Side-chain substitutions in a minibinder against an Acetobacteraceae methyltransferase domain protein

Target, a methyltransferase type 11 domain-containing protein from Acetobacteraceae: MNDLHGFHPHSFTVASTESDTTFHSRRPAGPMLDQGALTAITALYRTLLPEDGNILDIMAGPDSHLPPDMEFDSVIGIGVNTQALDSNPRLTDRVVEDINETPDLPLADESMDAALLCDVVPYLRQPTQVFRDIARVLQPGGLIIITFGDRFIPQKATALWQALDEGDRRRMLSILLQRAGFGPVDNGNVTPAPEDLFWHDAVHAMTARRPDIL

Starting minibinder, 94 residues: MKIFDVEKFAEEIKEILREMIEHFKESMEENWDKSFVEKYGKGFIREFIIYYVKNFKKELKKLLEENGYKVDDEKFEKVFDKIKKDLLKEFLEN

Folding the sequences together gives this model.
Amino acid sequence: MNDLHGFHPHSFTVASTESDTTFHSRRPAGPMLDQGALTAITALYRTLLPEDGNILDIMAGPDSHLPPDMEFDSVIGIGVNTQALDSNPRLTDRVVEDINETPDLPLADESMDAALLCDVVPYLRQPTQVFRDIARVLQPGGLIIITFGDRFIPQKATALWQALDEGDRRRMLSILLQRAGFGPVDNGNVTPAPEDLFWHDAVHAMTARRPDIL
Amino acid sequence: MKIFDVEKFAEEIKEILREMIEHFKESMEENWDKSFVEKYGKGFIREFIIYYVKNFKKELKKLLEENGYKVDDEKFEKVFDKIKKDLLKEFLEN
């Protein structure tokens, strides 16, 4: 099946030809989301994530933004930057892997309760395959949580991502989630008041569940 | 050396924080997607109360120290912890 059905063949190409591993190892990681935005993400996780659950952090970095007082049975981080993964204190397991090159996750079917994509969807070059494999590894009723901001790294963001406004980005992601077999998408725009002293970056959030039967 | 008695100003500090939380809540209710607010709004209110109290405490302590005040760290923690608990109750248990 054509994973990009209905999209122009260049929709998910990127400007940088460097591997994700090389690109991110040489550039300082500036924050794309401020602490208020990250607090909003943590708030969403507290509401949605199951206590003692098995959590998958996709394209994980040095912080998974999990509520500090929630305990999980496992937190598996999959990402390209070994040092970032090693520095993340919440991960119980670390997989160094470039999911843009290898979108098949090294996890068993129906082994995870939730999958987190925090500020990573602009950079997915094979999003249909990634979402389909996330659906495979999630248990029935398992949850995907996608969050992203307005800022992104232009050299690694897909051409389509850069061309779309925020509403069309959410529509694109809803289409991809539906094609991967997820149920109805729950989404919202989480924005600070303009004069907020401690929070300036908007967060766009989308959640969906794997149905009981794929 | 000037000593700042945070207990004397606890109610004023709580009122400033209450106004920040009210502004956050009003902005959320006016500007976010309605179904999202209905499902998740209490969770956001809870986490942002904790966030605002933590940051206000940090910034107030910094400002006081820059202006020559000494703060009692135990009193500071106790007062702000009580303010946090009071505000959580006020916004989430009504």

The site on the target comprises a helical face from Gln35 to Leu48, a strand surface including Asp186 to Val190 and Ala205, and a loop from Thr191 to Trp199. The binder meets it with its first two helices and their connecting loop. Each variant is made from, and compared with, the best design so far, called the template. All structures and changes in binding described here are computed predictions rather than experimental observations.

1. Glu59→Asp, in the binder's second helix, leaves predicted binding essentially unchanged. Glutamate rests against the target's Phe198, whereas the shorter aspartate only grazes it, so this contact seems to contribute little. The starting design remains the template.

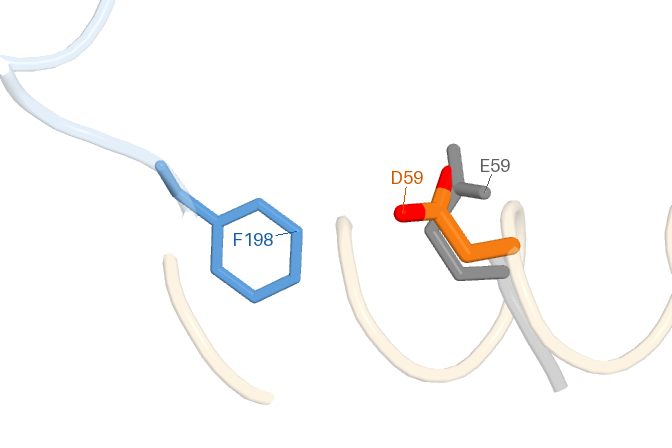
Glu59→Asp beside the target's Phe198, with the old side chain gray, the new one orange and target residues blue, as in all the close-ups. Throughout, dashed lines are the polar contacts of just the one model drawn; the text follows the consensus of the predictions, so the two can differ.

2. Gly43→Ser and Tyr51→Phe, both in the second helix, are together predicted to strengthen binding. Glycine scarcely reaches the target helix, but serine lies against its Ala43 and hydrogen-bonds to that residue's backbone and to Thr47. Phe51 gives up tyrosine's hydrogen bonds to the backbone of the target's Gly36 and Phe198, keeps its packing with Gln35, Gly36, Thr39 and Phe198, and adds Trp199. Serine's new bonds are a plausible source of the gain, although the two effects cannot be separated. Both substitutions enter the template.

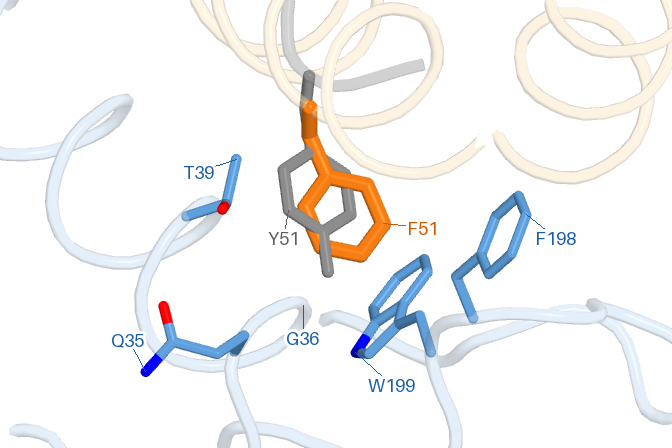
Tyr51→Phe among the target's Gln35, Gly36, Thr39, Phe198 and Trp199.

3. With Phe36→Trp, predicted binding is stronger. This second-helix residue covers the target's Leu44, Asn187, Gly188, Val190 and Ala205. Tryptophan retains that coverage, extends it to Asp186, and hydrogen-bonds to Asp186 and the Asn187 backbone. A broad ring with a hydrogen-bond donor apparently suits this partly polar surface, even though the binder's Asp33 and Tyr40 lose hydrogen bonds to the same strand. Trp36 is carried forward.

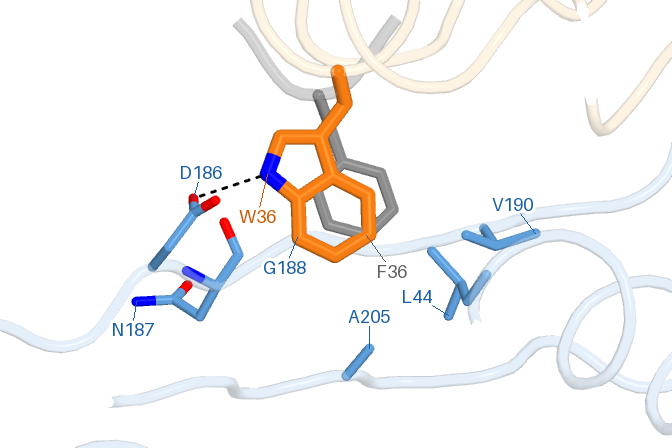
Phe36→Trp against the target's Leu44, Asp186 to Gly188, Val190 and Ala205.

4. Val53→Thr ranks level with the template. Neither side chain at this second-helix position makes lasting contact with the target, so the added hydroxyl has no partner there. Valine stays.

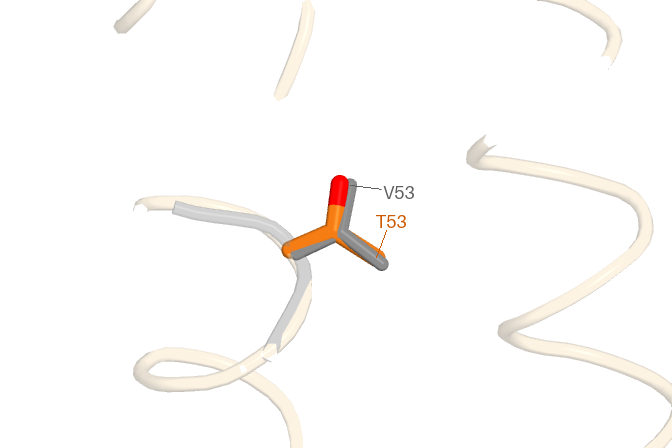
Val53→Thr, with no target residue near enough to be drawn.

5. The pair Phe24→His and Phe48→Ile is expected to hurt binding. In the first helix, histidine preserves phenylalanine's contact with the target's Trp199. In the second, isoleucine also keeps Trp199 but no longer reaches the target's Gly36, Thr39 or Ala40. Such small residues let a flat ring approach a helix closely, and losing that fit is a likely cost, though a more polar residue at 24 may also contribute. Neither substitution is kept.

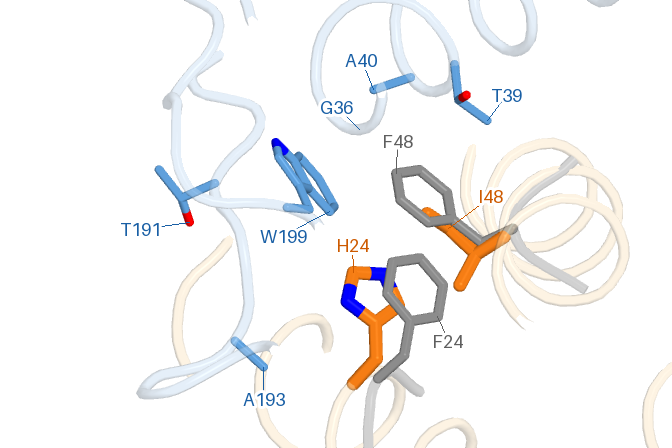
Phe24→His and Phe48→Ile near the target's Gly36, Thr39, Ala40 and Trp199.

6. Glu47→Arg with Asn55→Thr, both in the second helix, makes no appreciable difference to predicted binding. Arginine forfeits glutamate's salt bridge to the target's Arg46 and its contact with Thr42, lying instead against Ala43 and Pro68. Threonine touches the target's Phe198 as asparagine does. The binder's own Arg46 also ceases to sit near the target's Arg46, and relief of that repulsion may offset the lost bridge. The template stands.

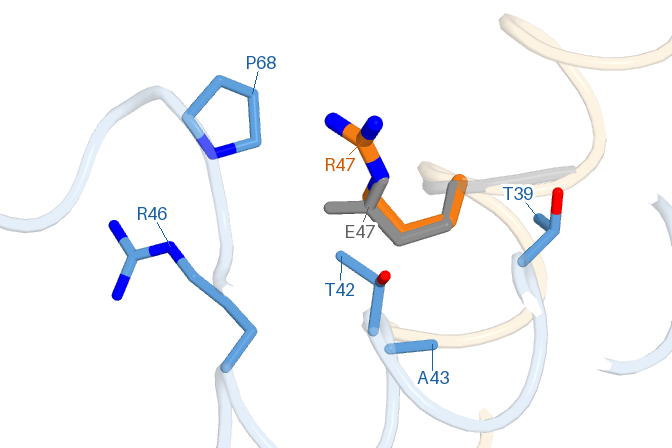
Glu47→Arg near the target's Thr42, Ala43, Arg46 and Pro68.

7. Phe44→Tyr is expected neither to help nor to hurt. The ring, on the second helix, still meets the target's Ala40, Ala43 and Val190, but loses Leu44, and the hydroxyl finds no target partner in this nonpolar patch. The binder's Trp36 also loses its hydrogen bonds to the target without evident penalty, suggesting that its shape matters more than those bonds. Phe44 is retained.

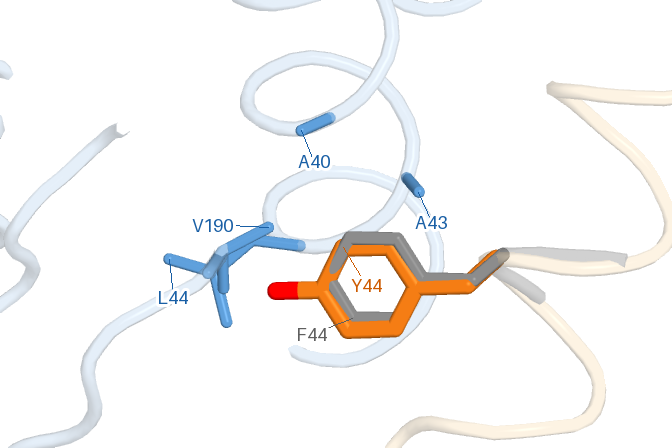
Phe44→Tyr among the target's Ala40, Ala43, Leu44 and Val190.

8. The variant combining Ser27→His and Asp33→Lys ranks higher. Serine, in the first helix, only brushes the target's Ala193. Histidine lies along Pro192 and Ala193 and hydrogen-bonds to the backbone from Thr191 to Ala193, as well as to the Thr191 side chain. In the binder's loop, Asp33 has no persistent target contact in this template, whereas lysine forms a salt bridge with Asp186 and bonds to the Asn187 backbone. Either set of new polar contacts could account for the gain, and both substitutions are adopted.

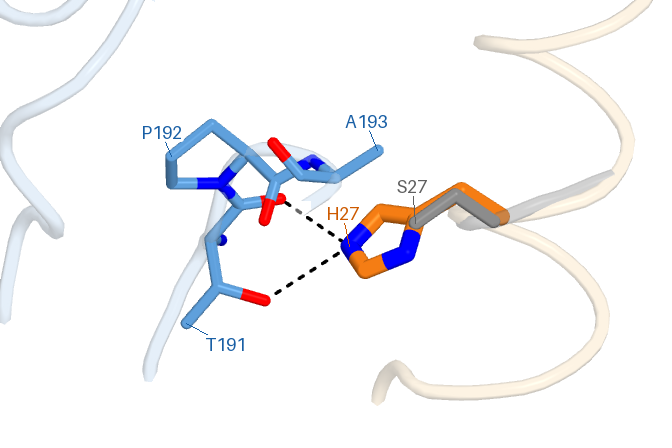
Ser27→His beside the target's Thr191, Pro192 and Ala193.

9. Trp36→Arg and Tyr52→Asp together are predicted to weaken binding. Arginine forms a salt bridge with the target's Asp186, but the binder's Lys33 loses its own, and tryptophan's coverage of Val190 and Ala205 disappears. Farther along the second helix, Tyr52 hydrogen-bonds to the target's Asp196 and leans on Phe198; aspartate does neither and puts negative charge beside Asp196. Lost packing and repulsion may both contribute, and the pair is discarded.

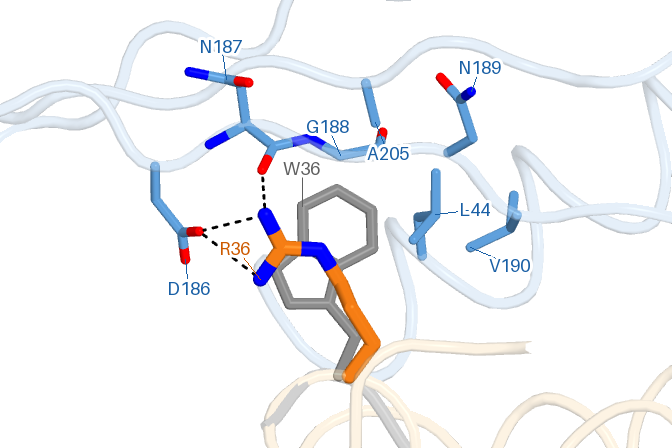
Trp36→Arg over the target's Asp186 to Val190, Leu44 and Ala205.

10. For His23→Arg with Phe51→Thr, predicted binding is weaker. His23, in the first helix, hydrogen-bonds to the target's Glu195, while arginine, despite its complementary charge, only skims Ala193 and Pro194. Thr51 gains a hydrogen bond to the target's Thr39 but abandons Gln35, Gly36 and Phe198, probably because it is too short to span the helix and loop. Either loss could be responsible, and the template is unchanged.

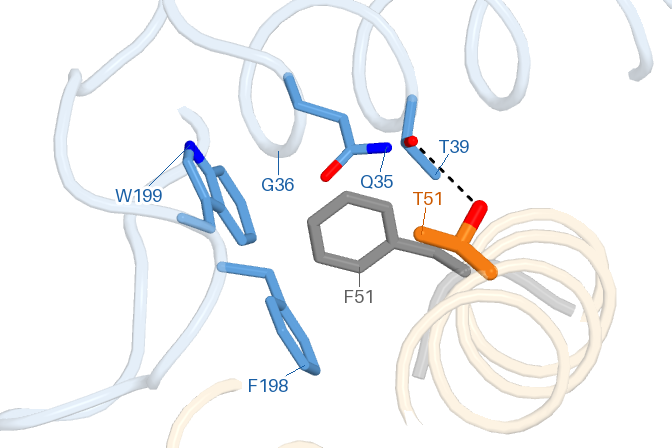
Phe51→Thr near the target's Gln35, Gly36, Thr39, Phe198 and Trp199.

11. Tyr40→Trp, in the second helix, ranks lower. Both rings contact the target's Leu44, Thr47 and Leu48, so the direct contacts do not explain the result. Small shifts at the binder's His27 and Ser43 hint that the bulkier ring alters how the binder sits. Tyr40 remains.

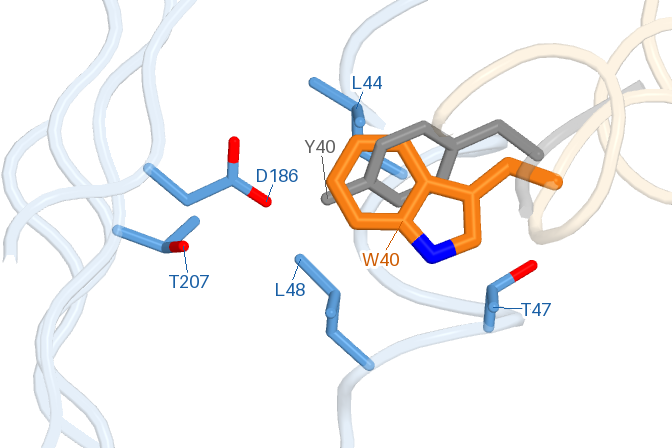
Tyr40→Trp near the target's Leu44, Thr47, Leu48, Asp186 and Thr207.

12. Phe51→Tyr with Glu59→Val leaves the ranking about where it is. Tyrosine restores the hydrogen bonds to the backbone of the target's Gly36 and Phe198 while touching the same residues as phenylalanine, and valine takes over glutamate's contact with Phe198. Unless the two effects cancel, the ring at 51 matters more than the presence of a hydroxyl. Neither is carried forward.

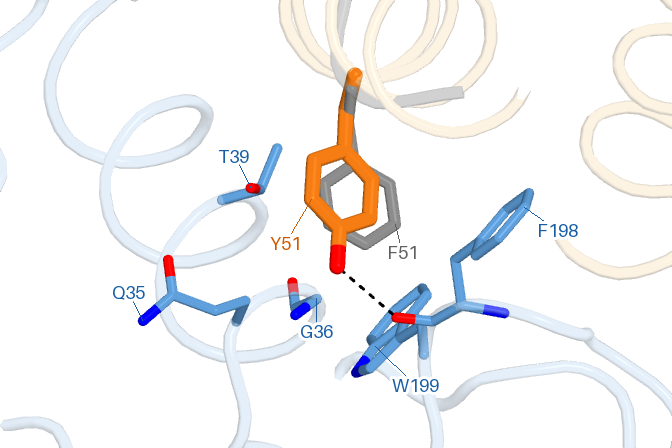
Phe51→Tyr among the target's Gln35, Gly36, Thr39, Phe198 and Trp199.

13. His27→Leu is expected to hurt binding. Leucine keeps contact with the target's Ala193 but cannot make histidine's hydrogen bonds to the loop. The binder's His23 and Trp32 also lose contacts, with Glu195 and Thr191 respectively. This lone substitution suggests that the exposed target backbone favors a polar partner at 27, and histidine stays.

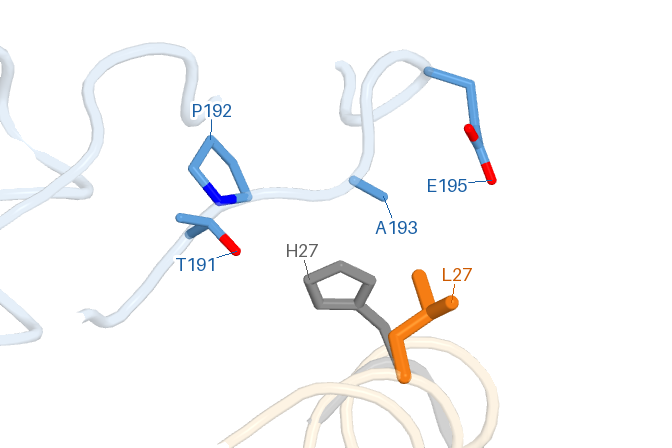
His27→Leu beside the target's Thr191, Pro192, Ala193 and Glu195.

14. Predicted binding is much the same after Phe56→Leu. Both side chains make only glancing contact with the target's Phe198, so this second-helix position appears peripheral. The template keeps Phe56.

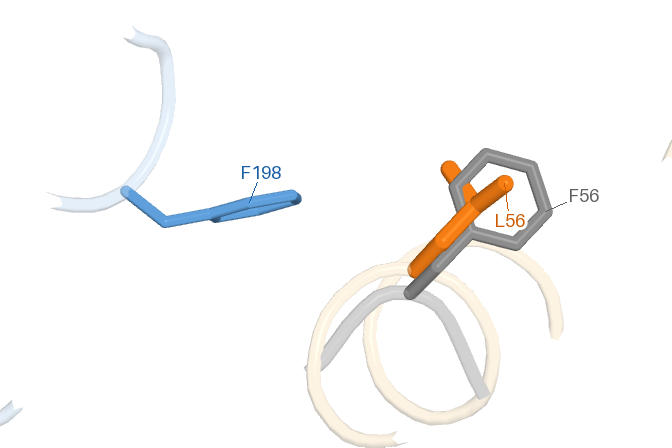
Phe56→Leu near the target's Phe198.

15. His27→Phe combined with Phe51→Ser is predicted to weaken binding. Phe27 lies along the target's Pro192 to Pro194 but, like leucine, offers no side-chain hydrogen bonds. Ser51 hardly reaches the target's Thr39 and loses the ring's other contacts. Both losses resemble those in variants 10 and 13, although their shares here are unknown. The pair is set aside.

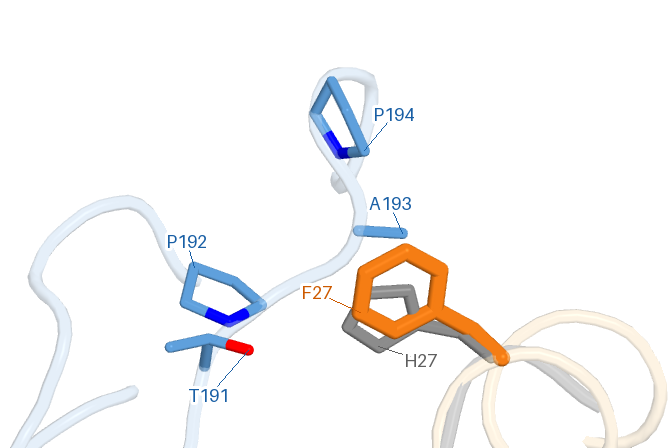
His27→Phe along the target's Thr191 to Pro194.

16. Asn55→Tyr has no clear effect on predicted binding. Tyrosine keeps the contact with the target's Phe198 and also reaches Gln35, forming a hydrogen bond. These additions may be too exposed to solvent to count for much, and Asn55 is retained.

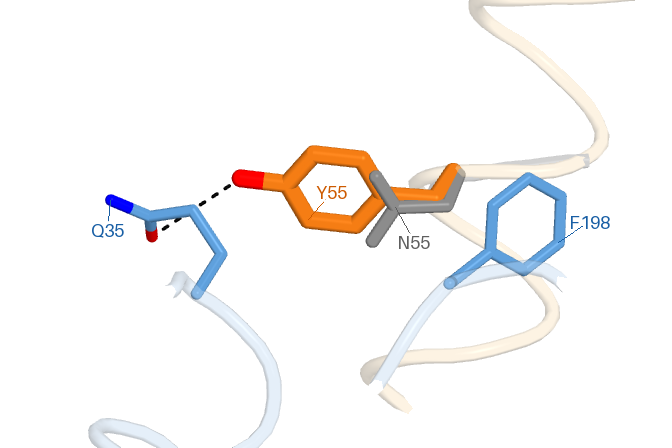
Asn55→Tyr beside the target's Gln35 and Phe198.

The best design is variant 8, which carries Ser27→His, Asp33→Lys, Phe36→Trp, Gly43→Ser and Tyr51→Phe. It ranks far higher than the starting design, and its interface is predicted with confidence.

Final sequence: MKIFDVEKFAEEIKEILREMIEHFKEHMEENWKKSWVEKYGKSFIREFIIFYVKNFKKELKKLLEENGYKVDDEKFEKVFDKIKKDLLKEFLEN

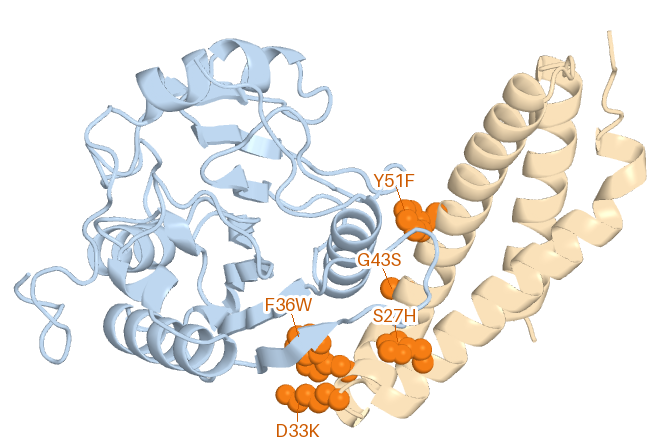
The final complex, with the target pale blue, the binder pale orange and side chains that differ from the start shown as orange spheres.

The predictions favor an aromatic binder surface supported by well-placed polar groups. The clearest preferences, from single substitutions, are tryptophan over phenylalanine at binder position 36 on the target's strands, histidine over leucine at 27 against its loop backbone, and tyrosine over tryptophan at 40. Paired substitutions support phenylalanine at binder positions 24 and 48 around the target's Trp199, phenylalanine or tyrosine at 51 between its helix and Phe198, and Tyr52 facing its Asp196. With the same caution, they support the binder's Lys33, Ser43 and His23 as partners for the target's Asp186, Thr47 and Glu195, respectively. The binder's Trp32 and Lys39 also contact the target but are untested.

Binder positions 44, 47, 53, 55, 56 and 59 tolerate the substitutions tried, without predicted gain. The predictions argue against nonpolar residues at 27 and extra bulk at 40 and, less directly, against smaller side chains at 48 and 51, arginine at 23 or 36, and negative charge beside the target's Asp196.